# Antibody substitutions against a PepSY domain-containing protein

The target is a PepSY domain-containing protein from Chloroflexota.

Target sequence: MSPSETASQAAQAELARRLNVSAEQIQVVSIESVEWPDASLGCPQPGQMYIQVITPGYKVTLSAAGQRYEVHTDLKGRAVMCR

Starting antibody Fv, numbered sequentially along each chain: VH: EVQLVESGGGLIQPGGSLRLSCVVSGFSFSNNSLSWIRQAPGKGLEWVSVIYLSGSTNYADSVKGRFTISRDSSQNTLYLQMNSLRAEDTAVYYCARDGGGRAAWGQGTLVTVSS VL: DIQMTQSPSPLSASVGDRVTITCQASQDVDDYLNWYQQKPGKAPKLLIHDASTLQAGVPSRFSGSGSGTDFTFTISSLQPEDIATYYCQQDNNRPYTFGGGTKVEIK

Folding the sequences together gives this model.
């Protein structure tokens, strides 16, 4: 699997878990290659400090029941949602 | 360079059919969903239809049952089959790549429905 | 569907004026709000995405702000080439919907 396919699958799995739905109910809108400034993948948590290492990954835009969601990933399938 | 080029517009009588084409380059259908958006003369923008990476589709209520979005990934071409055309379908039709900051639009093709 | 209400429409101003256009969404759209410029006979051009992020190559006199339901688009000093119709568009919820447009004219 390519890194973008890995990222897409990880993003769908993370959103499916968050929404308690199957991955089949989630549409991929776009997959964008991004260099995150640190290991937070663009989703820093209050009070957390992150080593400033540029982390290649993806911004995956998803649609579930018509609503837009964004999931941020690295190249290895780690996925986070800021919200 | 991202490009989207629409074609297939023209003058048609009410009840007629047209198929619009949109040839894309500079990106892959595997990374973006695509939409049709229209603009009636002197009016605002109205979303018409989307096709997702999965091939799943959705439509505005005003066109459901009459319009069909499809694609041929081997030819990098998006289609809009328009049946049972009405005067209110008169518009410039744009194809567009979805994606917020990655949004990109073609120059549009004019469909005129008039007797 | 989420209704997008723009004001004013139309708008007349002088070169050098600060121009402000507002957009109100009928539901919370987070910051998923885009601003487009459209000149006659041309396709819409994306200027700002995610409420406030300027597209590459867009002059810094253009800016956007807001979140939730209330959004503002500003041209800090109107130039003759800024004559166009401006649209807001939410892309939080399908169907993605547009404001009715604000035609900006020079006095």
């Amino acid at each position: 699997m390519s890194p973008s396919e890995t990222a897409s699958q990880a993003a769908q799995a993370e959103l499916a878990r968050r929404l308690n739905v199957s991955a089949e109910q989630i549409q991929v809108v776009s997959i964008e290659s991004v260099e995150w400034p640190d290991a937070s993948l663009g989703c820093p948590q209050p009070g957390q400090m992150y080593i400033q290492v540029i982390t290649p990954g993806y911004k995956v835009t998803l649609s579930a029941a018509g609503q837009r969601y964004e999931v941020h990933t690295d190249l290895k399938g780690r996925a986070v949602m800021c919200r | 360079e991202v490009q989207l080029v629409e074609s297939g517009g023209g003058l048609i009588q009410p009840g007629g059919s047209l198929r619009l084409s949109c040839v894309v380059s500079g990106f892959s259908f595997s990374n973006n969903s695509l939409s049709w958006i229209r603009q009636a003369p002197g009016k605002g923008l109205e979303w018409v239809s989307v096709i997702y990476l999965s091939g799943s589709t959705n439509y505005a209520d005003s066109v459901k049952g009459r319009f069909t979005i499809s694609r041929d990934s081997s030819q990098n071409t998006l289609y809009l089959q328009m049946n049972s055309l009405r005067a209110e379908d008169t518009a410039v039709y744009y194809c567009a790549r979805d994606g917020g900051g990655r949004a990109a639009w073609g120059q549009g093709t004019l469909v005129t429905v008039s007797s | 569907d989420i209704q997008m209400t723009q004001s004013p429409s139309p708008l007349s101003a002088s070169v050098g004026d600060r121009v402000t256009i507002t957009c109100q969404a009928s539901q919370d759209v987070d910051d998923y709000l885009n601003w487009y410029q459209q000149k006659p006979g041309k396709a819409p051009k994306l200027l700002i995405h995610d409420a406030s992020t300027l597209q590459a190559g867009v002059p810094s006199r253009f800016s956007g702000s807001g979140s939730g339901t209330d959004f503002t688009f500003t041209i800090s000093s109107l130039q003759p080439e800024d004559i166009a119709t401006y649209y807001c568009q939410q892309d939080n919820n399908r169907p993605y919907t547009f404001g009715g447009g604000t035609k900006v004219e020079i006095k």

None of these antibodies has been made or assayed, so every structure and binding effect is a prediction.

## 1. What does light-chain D91→H do?

It underperforms the starting design in silico and is dropped. D91, in CDR-L3, forms a salt bridge with target R68, and with histidine the complex cannot be modelled reliably. Histidine is bulkier and mostly neutral, so losing the charge pair is a likely cause.

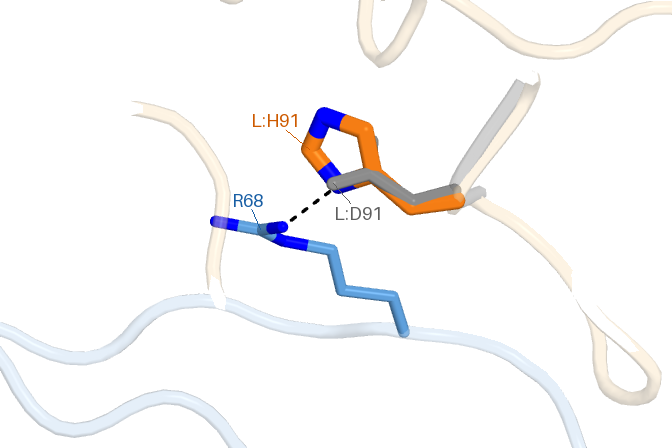
Light-chain D91→H beside target R68, with the old side chain gray, the new one orange and the target blue. The close-ups each come from a single predicted structure, whose polar contacts are dashed; the discussion ignores those that don't recur across predictions.

## 2. How does heavy-chain N31→S fare?

The prediction is essentially unchanged, so the start remains the running best. Both residues at this CDR-H1 position make a backbone-to-backbone hydrogen bond with target I31. That bond does not use the side chain, which may be why a smaller one serves equally well.

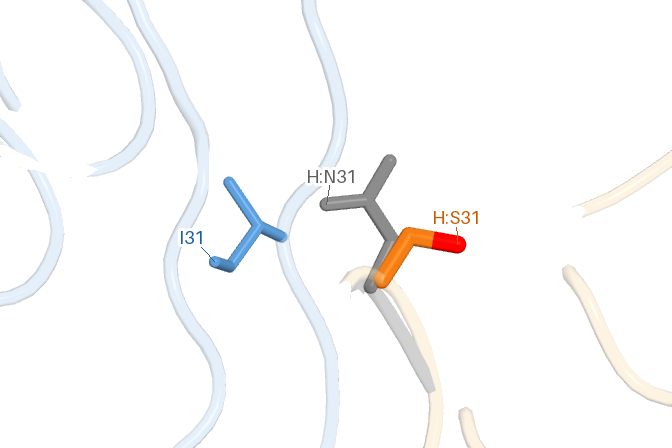
Heavy-chain N31→S with target I31.

## 3. What comes of heavy-chain L53→I?

This variant outperforms the start by a wide margin in silico and becomes the running best. In CDR-H2, leucine lies against target V28, V29 and I31, while isoleucine meets V28, S30 and I31. Heavy-chain S33 also gains a hydrogen bond to the backbone of target V28.

The two side chains are equally large and similarly hydrophobic, but isoleucine branches nearer the backbone. That shape plausibly seats the loop better along the target strand.

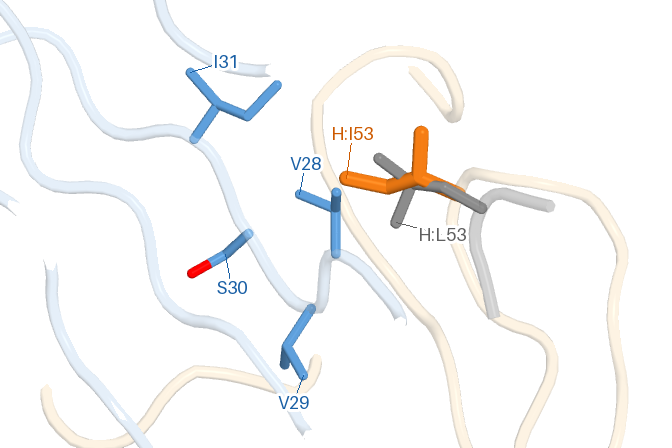
Heavy-chain L53→I with target V28, V29, S30 and I31.

## 4. What about heavy-chain S54→Q with light-chain Y32→W?

Together they outperform the running best in silico, and both are carried forward. In CDR-H2, S54's hydrogen bond to target Q27 gives way to a glutamine that only grazes target Q12 and V28. In CDR-L1, tryptophan keeps tyrosine's contact with target R68 and also reaches R83. Heavy-chain I53 adds contact with target V29.

A broad aromatic ring suits arginine's flat, charged end, but neither substitution is tried alone, so the credit cannot be assigned.

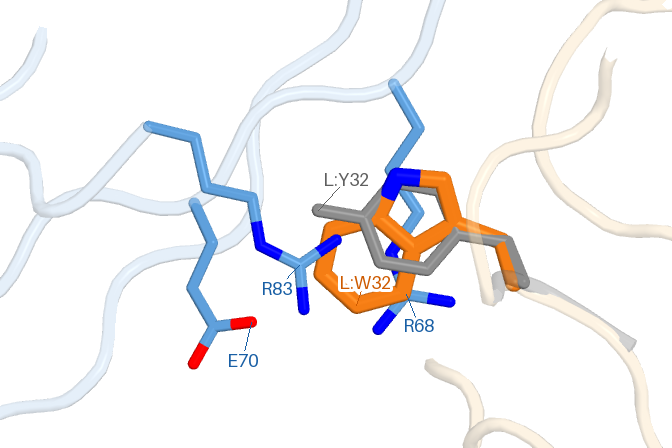
Light-chain Y32→W with target R68, E70 and R83.

## 5. What happens with heavy-chain N31→H and S33→A?

The pair is about level with the running best in silico and is not kept. H31 preserves the backbone bond and contact with target I31 and extends to S4, in a target helix. A33, also in CDR-H1, loses serine's side-chain hydrogen bond to the backbone of target V29, but still touches that residue and bonds to it through its own backbone. The changes may be minor, or may offset each other.

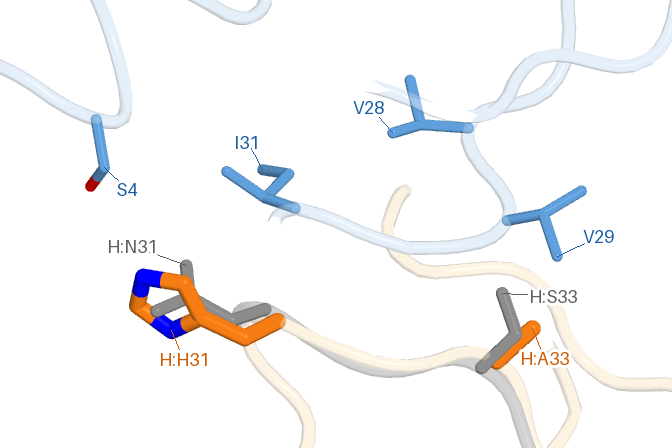
Heavy-chain N31→H and S33→A with target S4, V28, V29 and I31.

## 6. And heavy-chain N31→H with S56→N?

The predicted result hardly moves, and the running best stays. Here H31 both touches and hydrogen-bonds to target S4, while holding on to I31. In CDR-H2, N56 rests against target Q27 without the hydrogen bond serine makes. One polar contact appears as another goes, which could explain the tie.

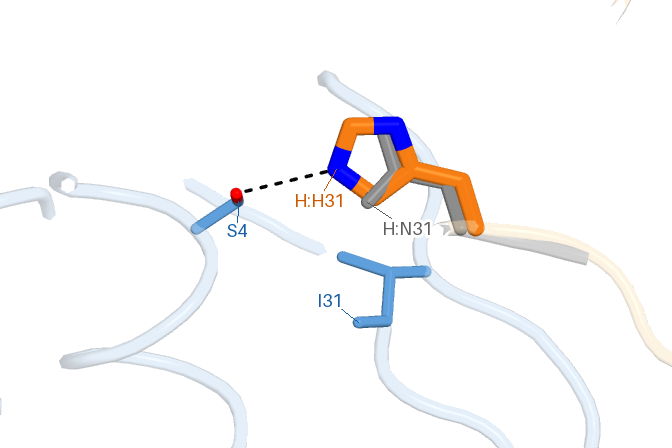
Heavy-chain N31→H with target S4 and I31.

## 7. What does heavy-chain S33→A do alone?

It matches the running best in silico and is set aside. Alanine again gives up the hydroxyl's bond while keeping the backbone pairing and contact with target V29. Heavy-chain Q54 gains contact with target Q27 and hydrogen bonds to the I26 and V28 backbones, while heavy-chain N31 loses its packing against target I31. The hydroxyl seems dispensable when the side chain stays small.

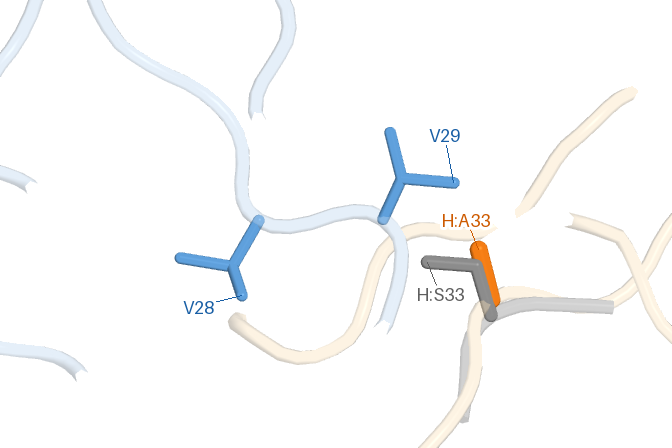
Heavy-chain S33→A with target V28 and V29.

## 8. How do heavy-chain Y52→R and S56→G fare?

They underperform the running best severely in silico, and both are discarded. In CDR-H2, Y52 lies across target Q27 and V29, and S56 hydrogen-bonds to Q27. The variant has no dependable modelled arrangement. Arginine replaces a flat ring with a flexible, charged chain, and glycine removes a hydroxyl and may loosen the loop. Either could be responsible.

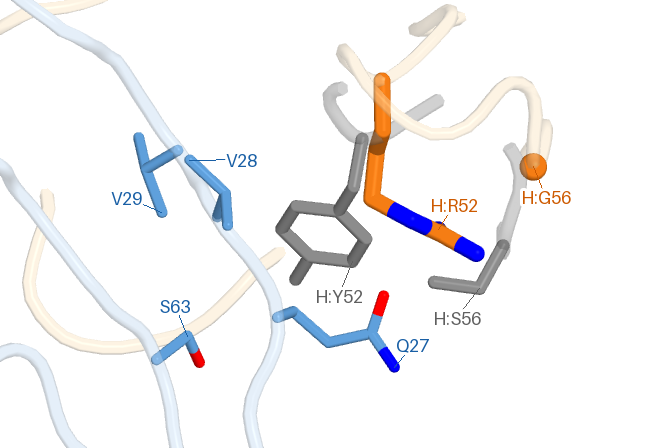
Heavy-chain Y52→R and S56→G with target Q27, V28, V29 and S63.

## 9. What comes of heavy-chain N31→H with D98→E?

In silico, this combination outperforms the running best and takes its place. H31 adds a hydrogen bond and close contact with target S4 while retaining I31. In CDR-H3, E98 only brushes target V29 and S30, as aspartate does. Heavy-chain Q54 picks up contact with target Q27 and bonds to the I26 and V28 backbones.

Histidine brings no net gain in steps 5 and 6, and the same Q54 contacts bring none in step 7. The longer glutamate may matter, but it is not tried alone and its contacts do not explain the result.

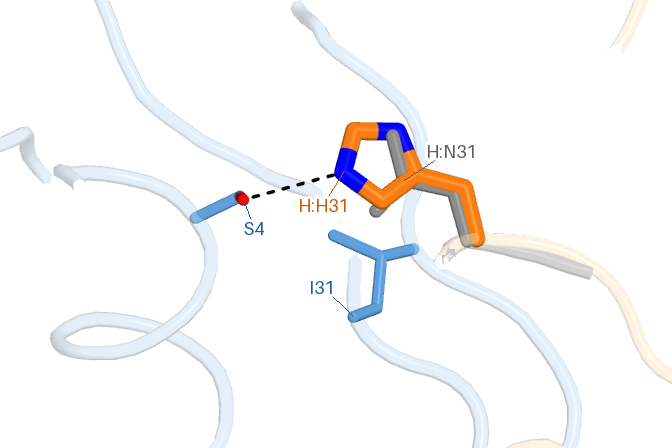
Heavy-chain N31→H with target S4 and I31.

## 10. What about heavy-chain Y52→V with light-chain D91→Y?

The design underperforms heavily in silico, leaving the running best in place. V52 still touches target Q27 but no longer V29. Y91 leans on target R68 without aspartate's salt bridge, and light-chain R94 loses its packing against target G66. Both chains give something up, so the loss may reflect the missing ring, the missing charge or both.

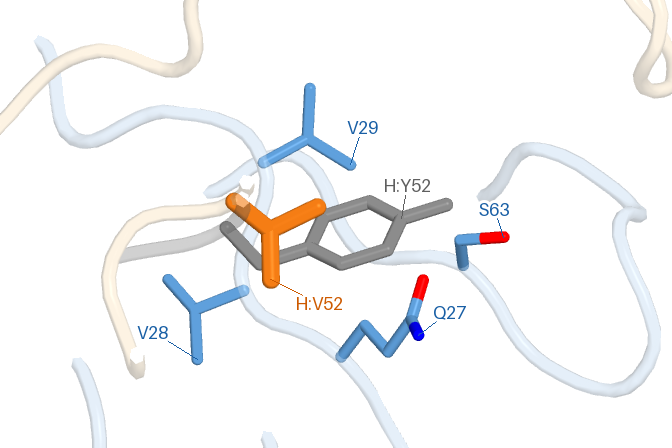
Heavy-chain Y52→V with target Q27, V28, V29 and S63.

## 11. What happens with heavy-chain R102→F and light-chain R94→L?

They make little difference in silico, and neither is adopted. In CDR-H3, R102 touches target E32, whereas phenylalanine finds no consistent partner. In CDR-L3, leucine keeps arginine's contact and backbone bond with target G66, so these need no positive charge.

Elsewhere, heavy-chain E98 gains a salt bridge with target R68 and contact with V29, and heavy-chain Y52 reaches target V28. Heavy-chain S33 loses its bond to the V28 backbone. These shifts may roughly balance.

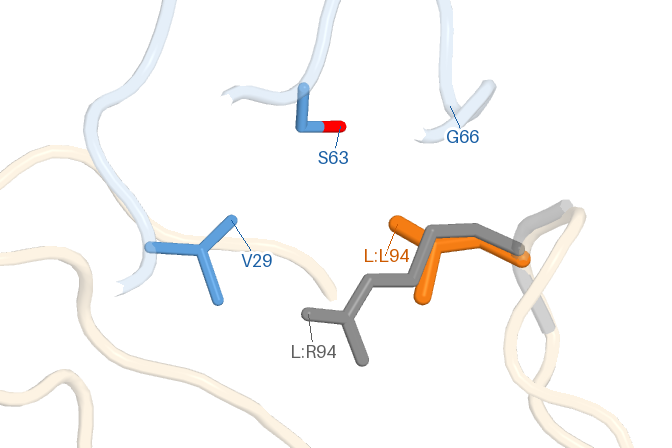
Light-chain R94→L with target V29, S63 and G66.

## 12. How do heavy-chain S33→M and light-chain D91→Q fare?

This pair underperforms by a large margin in silico and is dropped. S33 sits close against the backbone of target V28 and V29, and D91 pairs with target R68. With both replaced, the model settles on no reliable complex. Methionine may crowd a spot that accepts serine or alanine, and glutamine lacks aspartate's charge, but their effects cannot be separated.

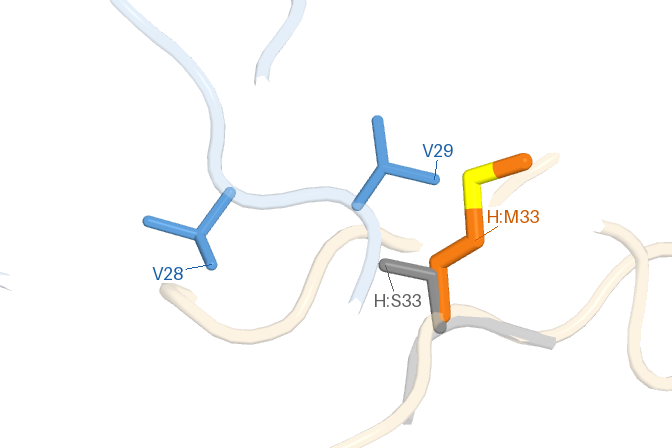
Heavy-chain S33→M with target V28 and V29.

## 13. What does light-chain N93→D do?

Predicted performance stays about the same, and the running best stands. Asparagine and aspartate at this CDR-L3 position both just skim target G66 and Q67. The added negative charge forms no salt bridge, probably because it is not placed to meet target R68.

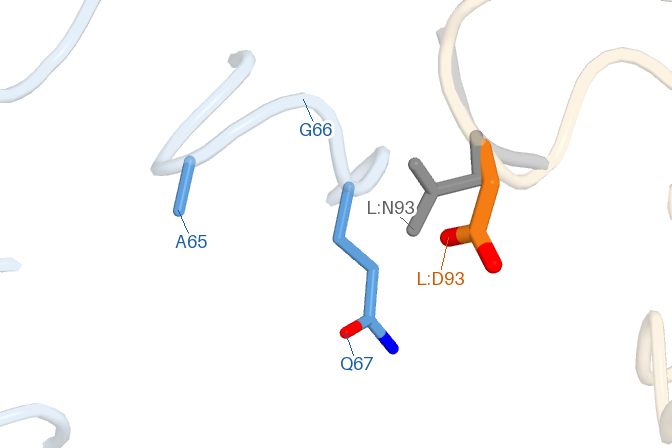
Light-chain N93→D with target A65, G66 and Q67.

## 14. And heavy-chain H31→L?

Leucine roughly ties with histidine in silico, so H31 stays. It loses the hydrogen bond and contact with target S4 but keeps the backbone bond and packing with target I31. The S4 interaction therefore seems to add little, or leucine's hydrophobic fit against I31 makes up for it.

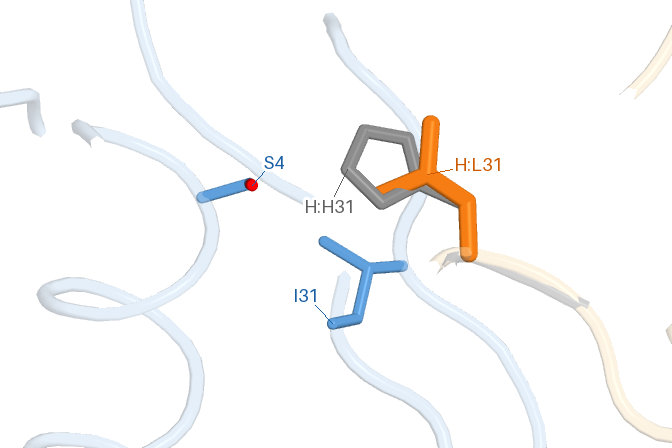
Heavy-chain H31→L with target S4 and I31.

## 15. What comes of heavy-chain I53→V with light-chain W32→E?

The variant underperforms the running best in silico and is not carried forward. Valine, one carbon smaller, keeps the backbone bond and contact with target V28 but loses V29, S30 and I31. Light-chain E32 still touches target R68 and adds a salt bridge to it. Heavy-chain Q54 loses its hold on target I26 and Q27, while heavy-chain S56 regains a bond to Q27.

The new charge pair evidently does not offset the losses, which could stem from valine's shorter reach, the missing tryptophan ring or both.

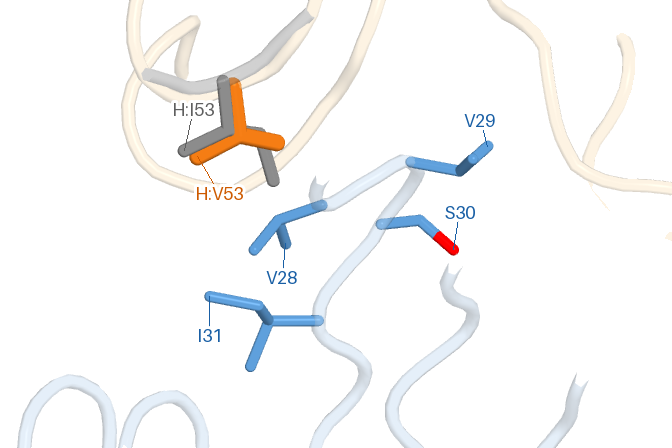
Heavy-chain I53→V with target V28, V29, S30 and I31.

## 16. How does light-chain N92→L fare?

It is on a par with the running best in silico and is not kept. In CDR-L3, leucine preserves the backbone-to-backbone bond with target R68 and adds contact with Q67. A hydrophobic side chain may have little to gain against that polar residue.

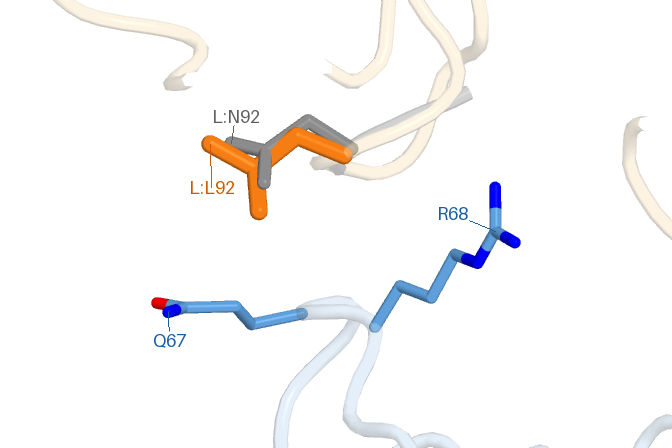
Light-chain N92→L with target Q67 and R68.

## 17. What does heavy-chain I53→R do?

Arginine underperforms isoleucine in silico, so I53 stays. Of isoleucine's contacts along target V28 to I31, only V28 remains, and its backbone bond is gone. Heavy-chain S33 loses its bond to target V28 and its packing against V29, and heavy-chain H31 no longer rests on target S4. Heavy-chain N32 and S56 gain hydrogen bonds to target S30 and Q27, respectively.

A long, charged side chain appears ill-suited to this largely hydrophobic stretch, and seems to unsettle CDR-H1 too.

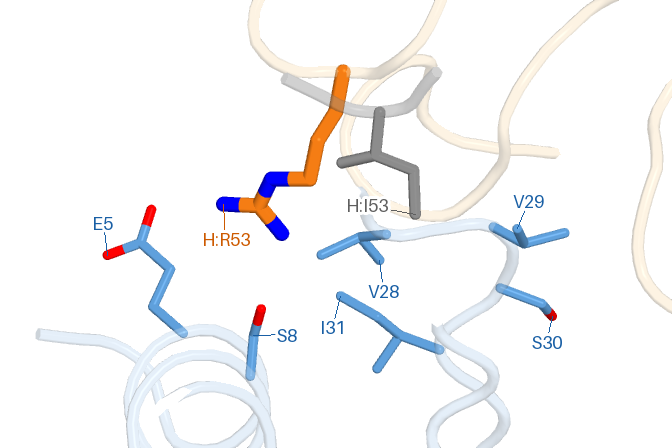
Heavy-chain I53→R with target E5, S8, V28, V29, S30 and I31.

## 18. What about heavy-chain N32→H with light-chain D91→K?

In silico, the two underperform the running best, and neither is kept. In CDR-H1, N32 only grazes target V29, while histidine lies against target E32. K91 touches target R68, replacing the salt bridge with two neighbouring positive charges.

Light-chain N93 and R94 gain hydrogen bonds to the target's Q67 backbone and S63, respectively. Heavy-chain Y52 reaches target V28 as heavy-chain S33 loses its bond there. The lost charge pair is a likely cause, consistent with every other substitution at light-chain 91, though histidine may contribute.

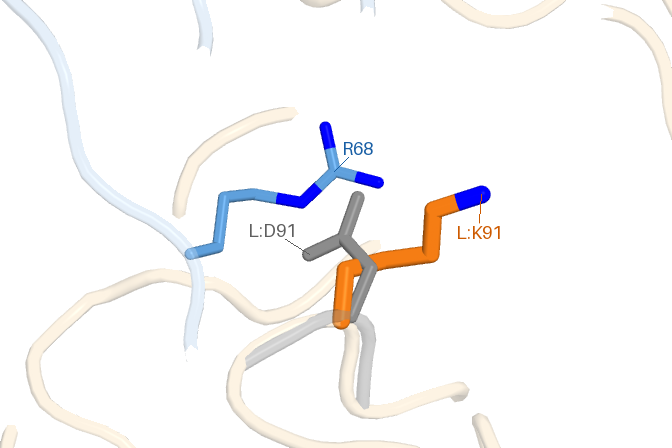
Light-chain D91→K with target R68.

## The best design

The design from step 9 is the best overall and far outperforms the start in silico, with a confidently predicted interface. It carries heavy-chain N31→H, L53→I, S54→Q and D98→E, plus light-chain Y32→W.

Final sequence: VH: EVQLVESGGGLIQPGGSLRLSCVVSGFSFSHNSLSWIRQAPGKGLEWVSVIYIQGSTNYADSVKGRFTISRDSSQNTLYLQMNSLRAEDTAVYYCAREGGGRAAWGQGTLVTVSS VL: DIQMTQSPSPLSASVGDRVTITCQASQDVDDWLNWYQQKPGKAPKLLIHDASTLQAGVPSRFSGSGSGTDFTFTISSLQPEDIATYYCQQDNNRPYTFGGGTKVEIK

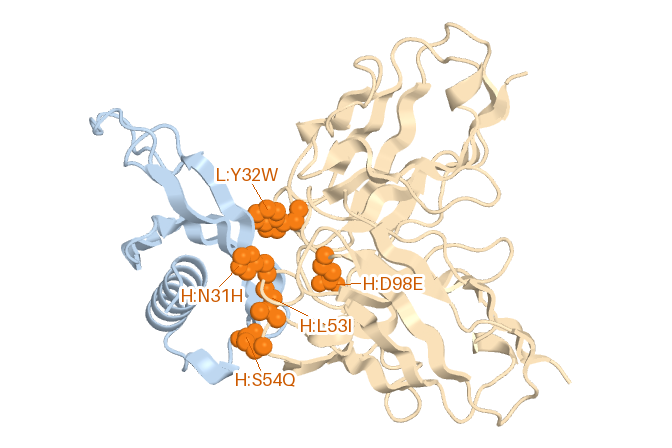
The whole final complex, with the target pale blue, the binder pale orange and side chains that differ from the start as orange spheres.

## What does this target want from a binder?

The predictions favor a heavy chain that follows target I26 to I31, with backbone pairing from positions 31, 33 and 53. Position 53 prefers a hydrophobic side chain of the right shape: isoleucine does much better than leucine, while arginine loses, as does valine in a pair. Position 33 works with small serine or alanine. Y52 is worth keeping across target Q27 and V29, although it is only replaced in pairs. Heavy-chain Q54 and E98 belong to improved designs, but their separate value is unknown.

On the light chain, the predictions favor acidic D91 opposite target R68, since every design that replaces it underperforms. An aromatic residue at 32 sits against the same arginine, and positions 92 and 94 bond through their backbones to target R68 and G66.

Heavy-chain 31 and light-chain 92 to 94 appear tolerant of change, and extra contacts there do not reliably improve the prediction. The changes to avoid are removing the negative charge at light-chain 91, putting arginine at heavy-chain 53 and, less certainly, enlarging heavy-chain 33 or losing the ring at heavy-chain 52.